The surface covered by the binder is a pocket lined with aromatic and aliphatic side chains, together with a neighbouring exposed strand, a rim of polar residues and part of the N-terminal segment. It belongs to a bacterial peptidyl-prolyl cis-trans isomerase, and the binder is a 93-residue minibinder. Nothing here has been measured: all structures and effects on binding come from a model that predicts structure.

Target sequence: MKPFLKHVCAAALLSLMAGAGIAADAVAPVDAKAMVTTASGLQYKDVKLGTGAVAKSGSKVNVHYTGWLQNPDGSTGKKFDSSRDRGQPFQFPLGGGQVIRGWDEGVQGMQVGGQRRLVIPAALGYGQRGAAGVIPPGATLIFDVELLGL

Starting binder sequence: MKIYEYESLEELDKIIEEIMEEALKEIEKDPNAKKLYVKFKFYDEDGEEEIKVVYEGLVREDGEIKKIEFYAPVRYEGLLNFKKVSYEFIIKR

Computed backbone of the complex, before any changes:
Amino acid sequence: MKPFLKHVCAAALLSLMAGAGIAADAVAPVDAKAMVTTASGLQYKDVKLGTGAVAKSGSKVNVHYTGWLQNPDGSTGKKFDSSRDRGQPFQFPLGGGQVIRGWDEGVQGMQVGGQRRLVIPAALGYGQRGAAGVIPPGATLIFDVELLGL
Amino acid sequence: MKIYEYESLEELDKIIEEIMEEALKEIEKDPNAKKLYVKFKFYDEDGEEEIKVVYEGLVREDGEIKKIEFYAPVRYEGLLNFKKVSYEFIIKR
Repeated sequence: MKPFLKHVCAAALLSLMAGAGIAADAVAPVDAKAMVTTASGLQYKDVKLGTGAVAKSGSKVNVHYTGWLQNPDGSTGKKFDSSRDRGQPFQFPLGGGQVIRGWDEGVQGMQVGGQRRLVIPAALGYGQRGAAGVIPPGATLIFDVELLGL
Repeated sequence: MKIYEYESLEELDKIIEEIMEEALKEIEKDPNAKKLYVKFKFYDEDGEEEIKVVYEGLVREDGEIKKIEFYAPVRYEGLLNFKKVSYEFIIKR
């Protein structure tokens, strides 16, 4: 039997911008202050502010992250990935298009040592195609991201 | 380490398939290995941009080797911005 890599993502760049804008107010902790919603529909909340260098487009950022599907009621659902489970931080060039759009936008402005929760609507994630076997079509994603360095 | 060059996602799929065949042989050789992760590293033509991903793994459960699929938040099409990939195996005992 041959192991093989499933495609991580089909192209979700076919943004159907019909009537965008009102992302659900999915607040993962119900007791948290309201999350910030950006013009793209990304929601985020700084859980911990960092004190170090600021991540900006072009930064080669190092992060730990955990990702969950969001349940229909807005709560945190099934975990689908975590760099912590592998013991390996994830490094990428911010703003380079190598990560889902919600990450390229959502990591902007974090400072080293910070932790940020992202709620990523499908249009900024894996879209209606999803990622077979892992991310259902149309899924909203929740990520916790810790910025380790840049 | 072995570095592969590719120009299309089809070529990259084939390269990853070959690497996962090698990974299977490696975990089969080591009865104490519980998990094997493949860490991929991608480079552009200039060598300046780099993404490190632990992408797929193998786990031994009850004497059977099973595939684990892990997805980083990578856009697979974004990997066409790179021309080269290298890999290493990370074995957990």

Each design is made from, and compared with, the baseline, meaning the best design so far. Numbered residues belong to the binder unless assigned to the target.

Design 1 makes two loop substitutions, Y55->N and V74->I. The starting binder has no reliable placement on the target, so the old residues have no assignable contacts. The pair is expected to enhance affinity greatly and becomes the baseline. I74 rests against target F90, while N55 grazes target Y65 and R86. The extra carbon of isoleucine may fit the aromatic surface better, or losing the tyrosine may relieve crowding; the two effects cannot be separated.

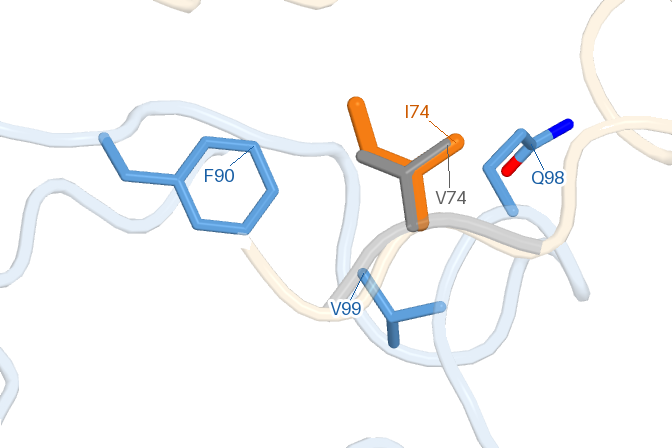
V74->I near target F90, Q98 and V99, with the old side chain gray, the new one orange and target residues blue. In every panel, a dashed line is a polar contact in that particular model; the text follows the consensus of the predictions, so the two can differ.

Design 2 introduces N81->E in helix 2 and F82->L in the following loop. N81 lightly brushes target G96 and Q98, and F82 lies against that glutamine. Enhanced affinity is expected, and both substitutions join the baseline. E81 keeps the faint contacts, and L82 only skims target Q98. The benefit may arise elsewhere: E48 takes over the salt bridge to target K60 from E50, the E49 backbone hydrogen-bonds to that lysine, and E50 settles on target P93.

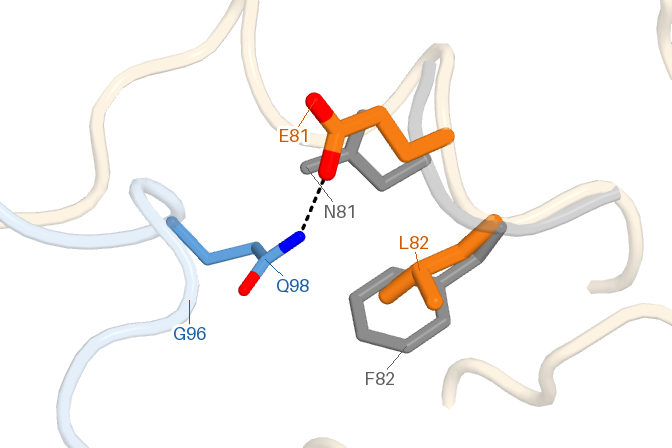
N81->E and F82->L beside target G96 and Q98, with the old binder overlaid on the new pose.

Design 3 changes helix 2 with Y76->I and E77->Q. Y76 leans on target L5, and E77 forms a salt bridge with target R129. This is expected to reduce affinity. I76 meets target C9 instead, Q77 hardly reaches target A12, and polar links to target K60 and Q88 disappear. Losing the ring, the charge or both may alter how the binder sits.

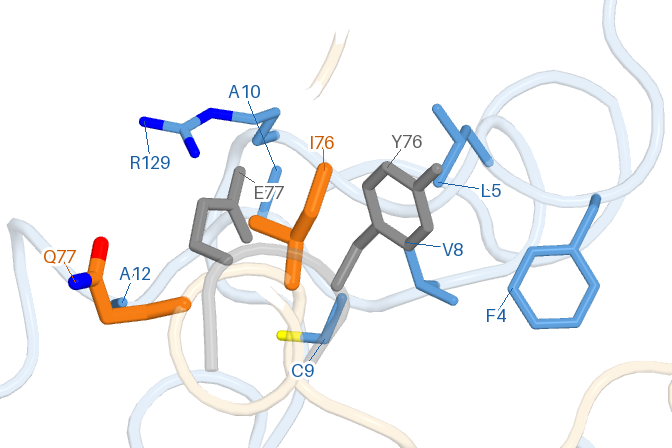
Y76->I and E77->Q among target L5, C9, A12 and R129.

Design 4 combines Y37->R in strand 2 with Y71->F and R75->I in the pocket-facing loop. Y37 contacts target R86. Y71 contacts target F80, D81 and V134, while R75 hydrogen-bonds to the target backbone at G97 and Q98 and lies along target V99 and I100. A large reduction in affinity is expected. R37 still meets target R86, putting like charges together. F71 has only a glancing contact with target Y126, and I75 loses the bond to target G97. Any of these could contribute.

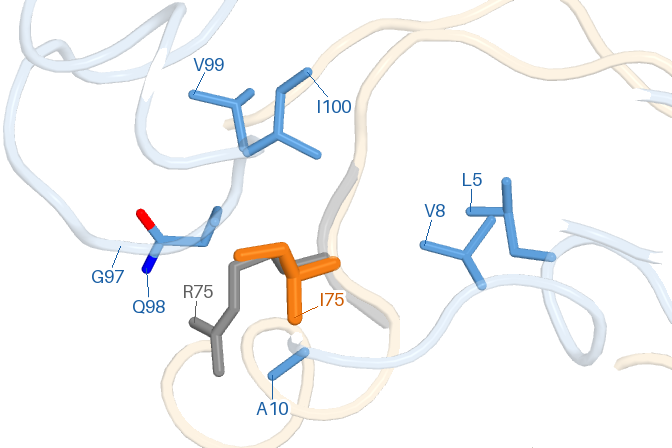
R75->I beside target G97, Q98, V99 and I100.

Design 5 carries D13->F in helix 1 and E69->F in strand 5. D13 grazes target K2 and P3; E69 has no consistent partner. Affinity is expected to fall sharply. The binder can no longer be placed reliably, so there are no contacts to explain why. Large hydrophobic rings may be poorly accommodated at one or both formerly acidic positions.

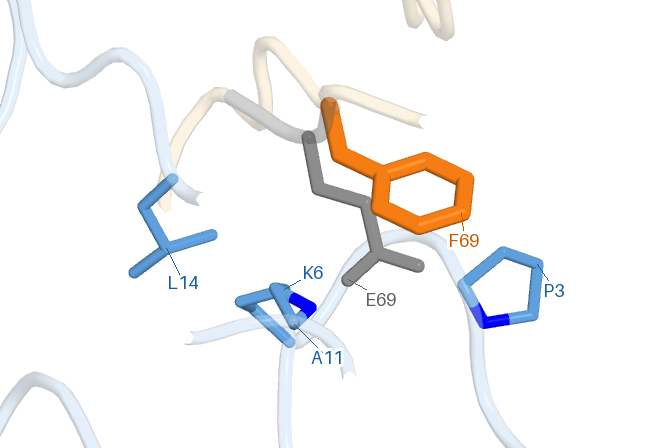
E69->F overlaid on the baseline pose, near target P3, K6, A11 and L14.

Design 6 tests V54->E and E81->L. The loop residue V54 sits against target R86 and Q88, with a backbone hydrogen bond to the arginine, and E81 skims target G96 and Q98. The substitutions are expected to reduce affinity greatly. E54 gains a salt bridge to target R86 but loses the backbone bond, while L81 touches what E81 did. The charge pair may be a poor exchange for the close fit of valine.

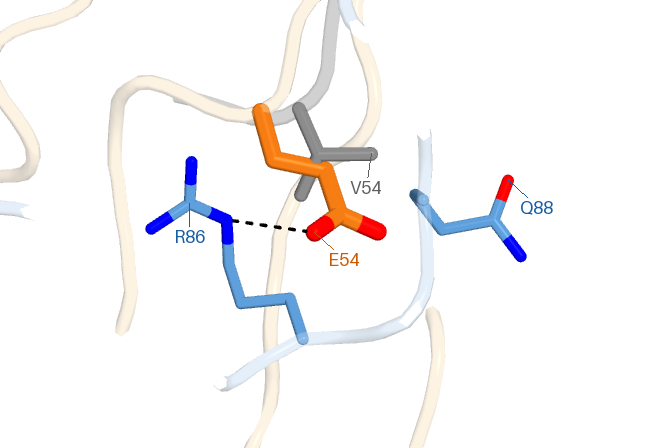
V54->E with target R86 and Q88.

Design 7 pairs V54->D with A72->V. V54 contacts target R86 and Q88; A72 nestles against target Y65 and F90, its backbone bonded to target Y65 and D81. Here too the expected loss of affinity is large. D54 trades its backbone bond to target R86 for a salt bridge and leaves target Q88. V72 loses target Y65, suggesting that a branched side chain may be too bulky here.

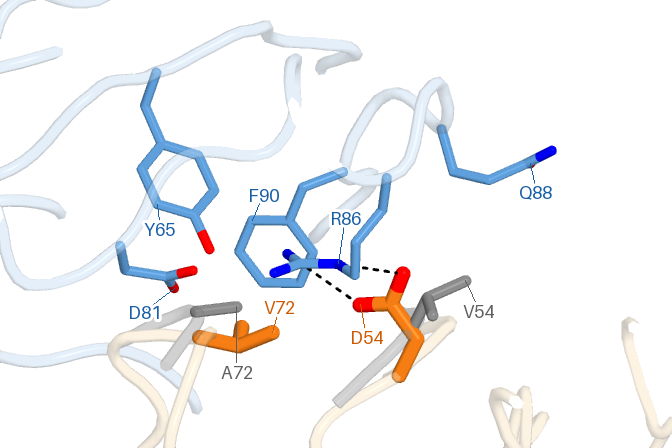
A72->V and V54->D among target Y65, D81, R86, Q88 and F90.

Design 8 makes D13->I and E77->Q, replacing a faint contact with target K2 and P3 and the salt bridge to target R129. Predicted affinity is essentially unchanged, and the baseline stays. The pose shifts, and neither new residue holds a target contact. The salt bridge appears dispensable, which points toward Y76->I as the likelier cost in design 3.

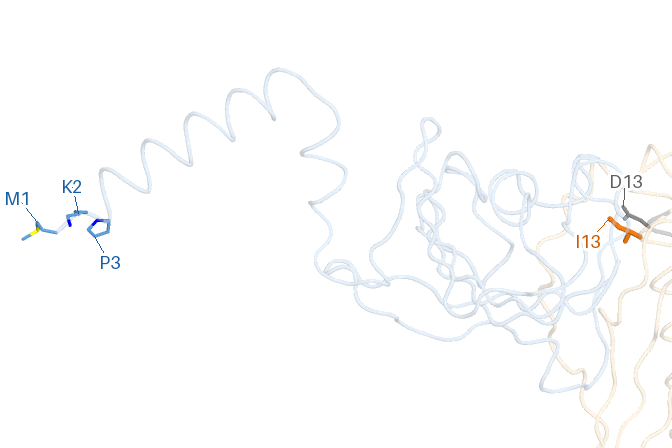
D13->I near target M1, K2 and P3.

Design 9 applies A72->S and R75->M. A72 touches target Y65, D81 and F90, and R75 runs along target G97 to I100. Together they are expected to reduce affinity. In a shifted pose, the S72 backbone bonds to target D81 and Y126, but packing against target Y65 and F90 is gone. M75 keeps nonpolar contacts yet lacks the donor group to bond with target G97. Both losses plausibly matter, as may broken links to target K60.

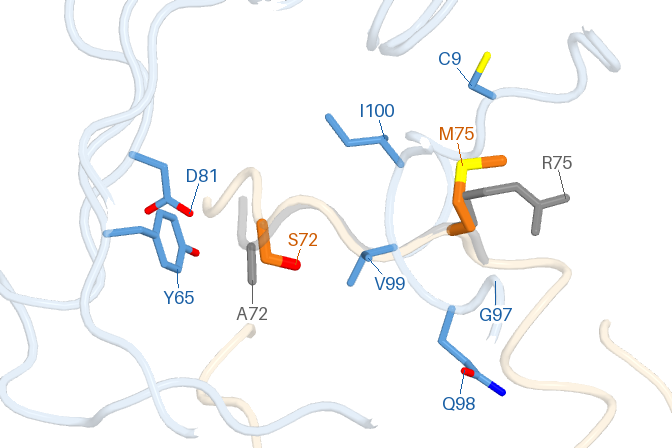
R75->M and A72->S with target Y65, D81 and G97 to I100.

Design 10 brings I16->V to helix 1 and K52->E to strand 3. I16 touches target P3, and K52 both lies against target Q91 and pairs with its backbone. No appreciable change in affinity is expected, and neither substitution is kept. Both packing contacts go, but E52 retains the backbone pairing. That bond needs no particular side chain, which may explain why charge reversal is tolerated.

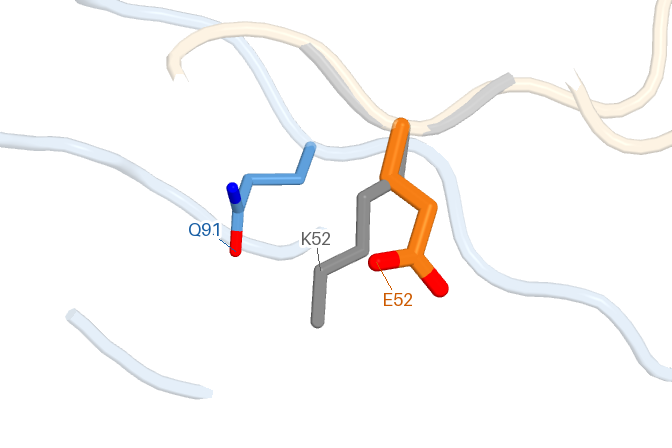
K52->E next to target Q91.

Design 11 joins E69->F to I74->H. E69 has no regular contact, whereas I74 rests on target F90. The prediction is a steep drop in affinity. No dependable binding pose emerges. Polar histidine may suit the aromatic surface poorly, but E69->F also appears in design 5, so position 74 cannot be singled out.

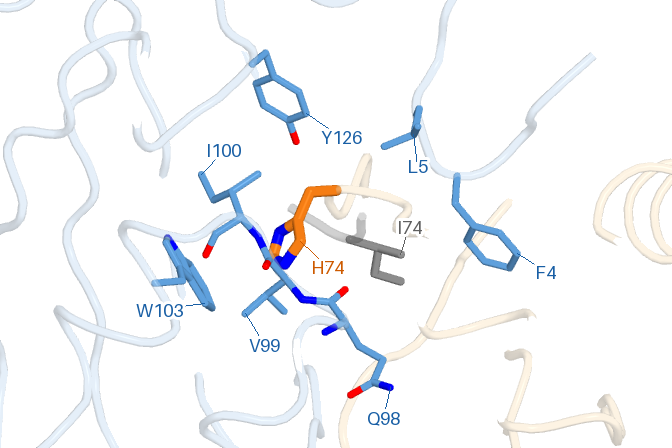
I74->H overlaid on the baseline pose, with target V99, I100, W103 and Y126.

Design 12 substitutes E50->M in strand 3 and E77->W. E50 lies on target P93, and E77 pairs with target R129. Affinity is expected to hold level, leaving the baseline in place. M50 stays on the proline, although I51 loses contact with it, and W77 finds no lasting partner. Again the charge at position 77 seems unnecessary.

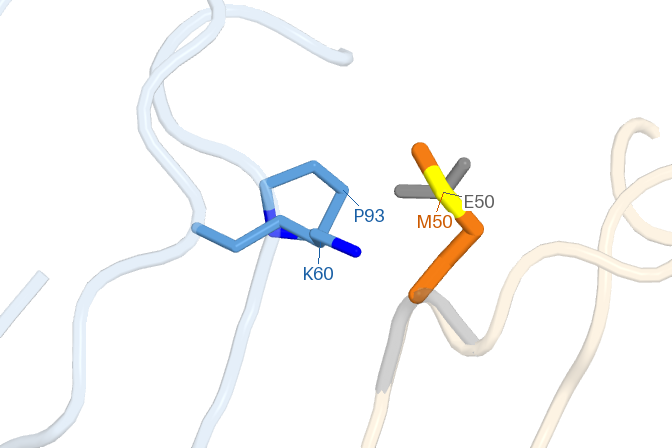
E50->M beside target K60 and P93.

Design 13 consists of Y37->D and, in strand 5, K66->M. Y37 lies against target R86, while K66 makes no persistent contact. These changes are expected to reduce affinity severely. The binder's placement becomes uncertain. Aspartate could complement the arginine's charge, but it may not replace the broad face of tyrosine, and it generally favors strands less. A cost from M66 remains possible.

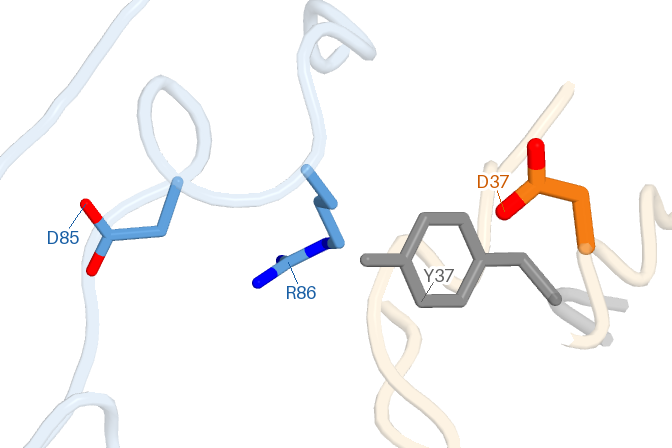
Y37->D overlaid on the baseline pose, near target D85 and R86.

Design 14 uses K67->M in strand 5 and A72->N. K67 has no stable partner; A72 fits against target Y65 and F90. Much weaker binding is predicted. M67 remains unengaged. N72 leaves target F90 and switches a backbone bond from target Y65 to Y126, while neighbouring P73 loses target F143. Every larger residue tried at position 72 has accompanied a decline, suggesting limited room, though none is tested alone.

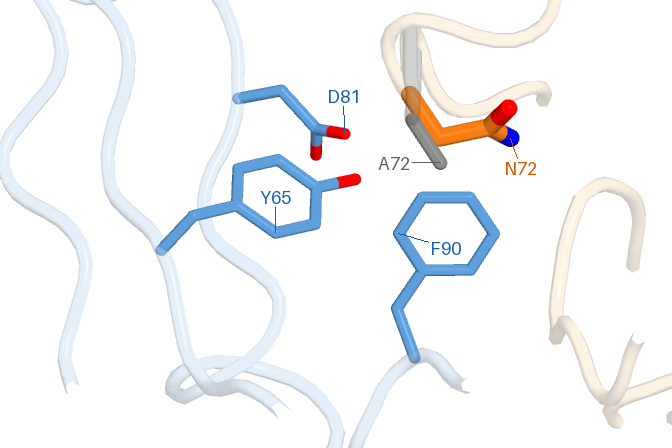
A72->N among target Y65, D81 and F90.

Design 15 makes I16->M, E50->L and K67->R. I16 contacts target P3, E50 contacts target P93, and K67 has no regular partner. The trio is expected to enhance affinity and becomes the baseline. M16 reaches target L5, L50 gives target P93 a nonpolar neighbour, and R67 lies along target M1 and K2, hydrogen-bonding to the latter's backbone. A better hold on the target's N-terminus may help, but the credit belongs to the set.

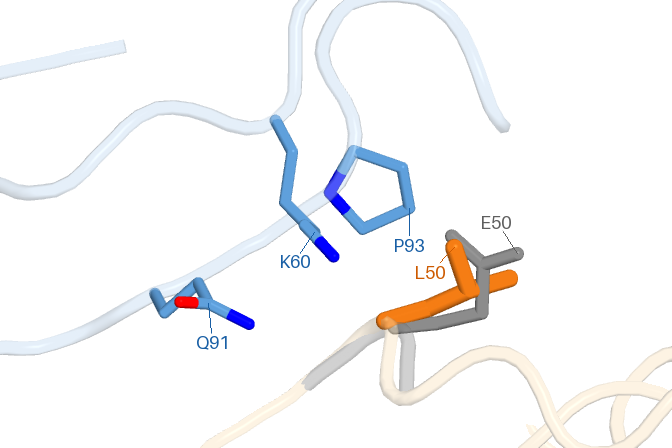
E50->L with target K60, Q91 and P93.

Design 16 tries E49->W and E69->A. The loop backbone at E49 bonds to target K60 and Q91, and E69 now brushes target K2, F4 and H7. Reduced affinity is expected. W49 presses against both its partners but loses the bond to target Q91, and A69 makes no consistent contact. The bulky indole may disturb the loop's backbone alignment.

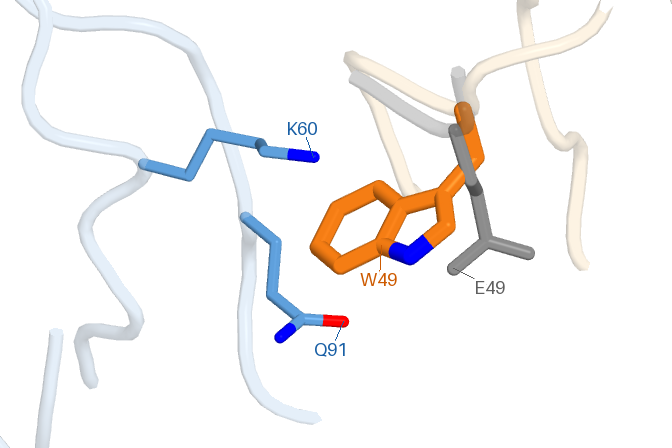
E49->W beside target K60 and Q91.

Design 17 contains F40->H in strand 2 and E69->G. F40 does not engage the target steadily, and E69 only skims its N-terminal segment. The expected effect on affinity is negligible, so the baseline stands. Neither new residue keeps a target contact. The light contacts of E69 seem expendable, making E49->W the more probable cost in design 16.

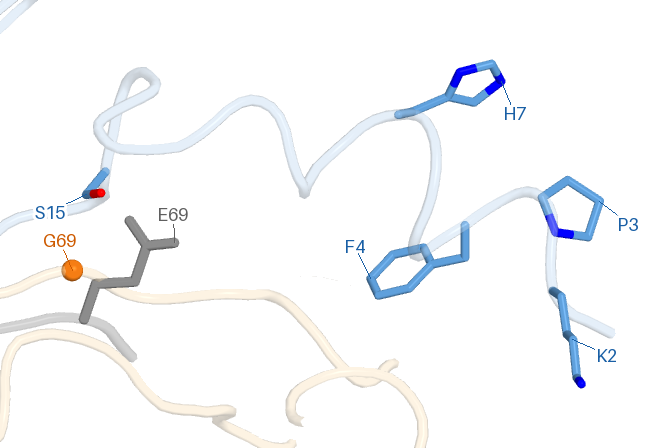
E69->G near target K2, F4 and H7.

Design 18 alters helix 1 with L12->I and D13->T, where neither baseline residue has a persistent target contact. Predicted affinity stays about the same, and the substitutions are not retained. I12 and T13 are likewise unengaged, consistent with positions outside the working interface.

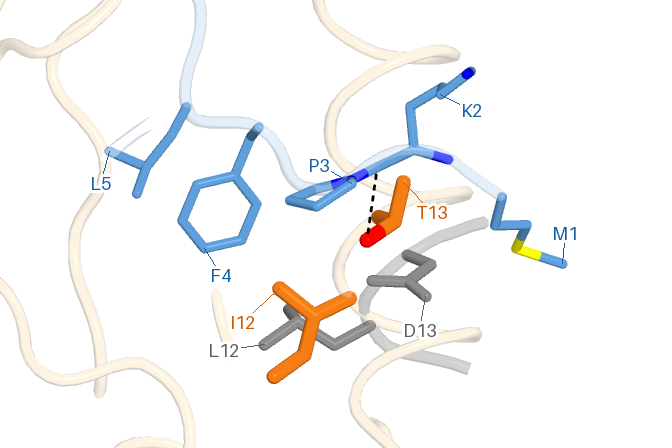
D13->T and L12->I with target M1 to L5.

The best overall is design 15, which carries I16->M, E50->L, Y55->N, K67->R, V74->I, N81->E and F82->L. Its interface is modelled with confidence, and its expected affinity is far above that of the start.

Final binder sequence: MKIYEYESLEELDKIMEEIMEEALKEIEKDPNAKKLYVKFKFYDEDGEELIKVVNEGLVREDGEIKRIEFYAPIRYEGLLELKKVSYEFIIKR

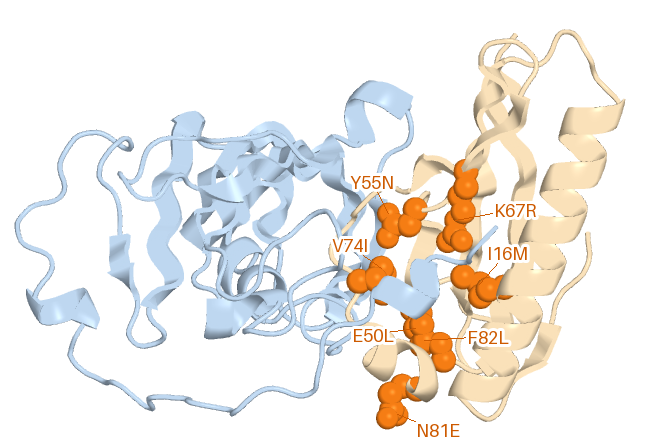
The whole final complex, with the target pale blue, the binder pale orange and side chains that differ from the start as orange spheres.

The predictions favor a binder that fills this target's pocket with a closely fitted loop at positions 71 to 75. Y71 meets target F80 and V134, and a small A72 bonds through its backbone to target Y65 and D81. P73, never varied, sits among target F90, I100, W103 and F143. Aliphatic I74, introduced together with N55, covers target F90, and R75 bonds to the target backbone at G97 and Q98.

Around the pocket, they favor aromatic Y37 and compact, nonpolar V54 against target R86, backbone bonds from positions 49 and 52 to target Q91, and an acidic E48 near target K60. L50 on target P93 is favored as a set with the long side chains of M16 and R67 on the target's N-terminal segment, where Y76 also lies. Positions 12, 40 and 77 and the side chain at 52 appear more permissive.

The changes to avoid, all judged from combined substitutions, are enlarging A72, replacing Y71, R75 or Y76, and placing charge at 37 or 54, histidine at 74, or large aromatics at 49 or 69. Across these predictions, preserving backbone hydrogen bonds and snug packing appears to count for more than adding a salt bridge to target R86.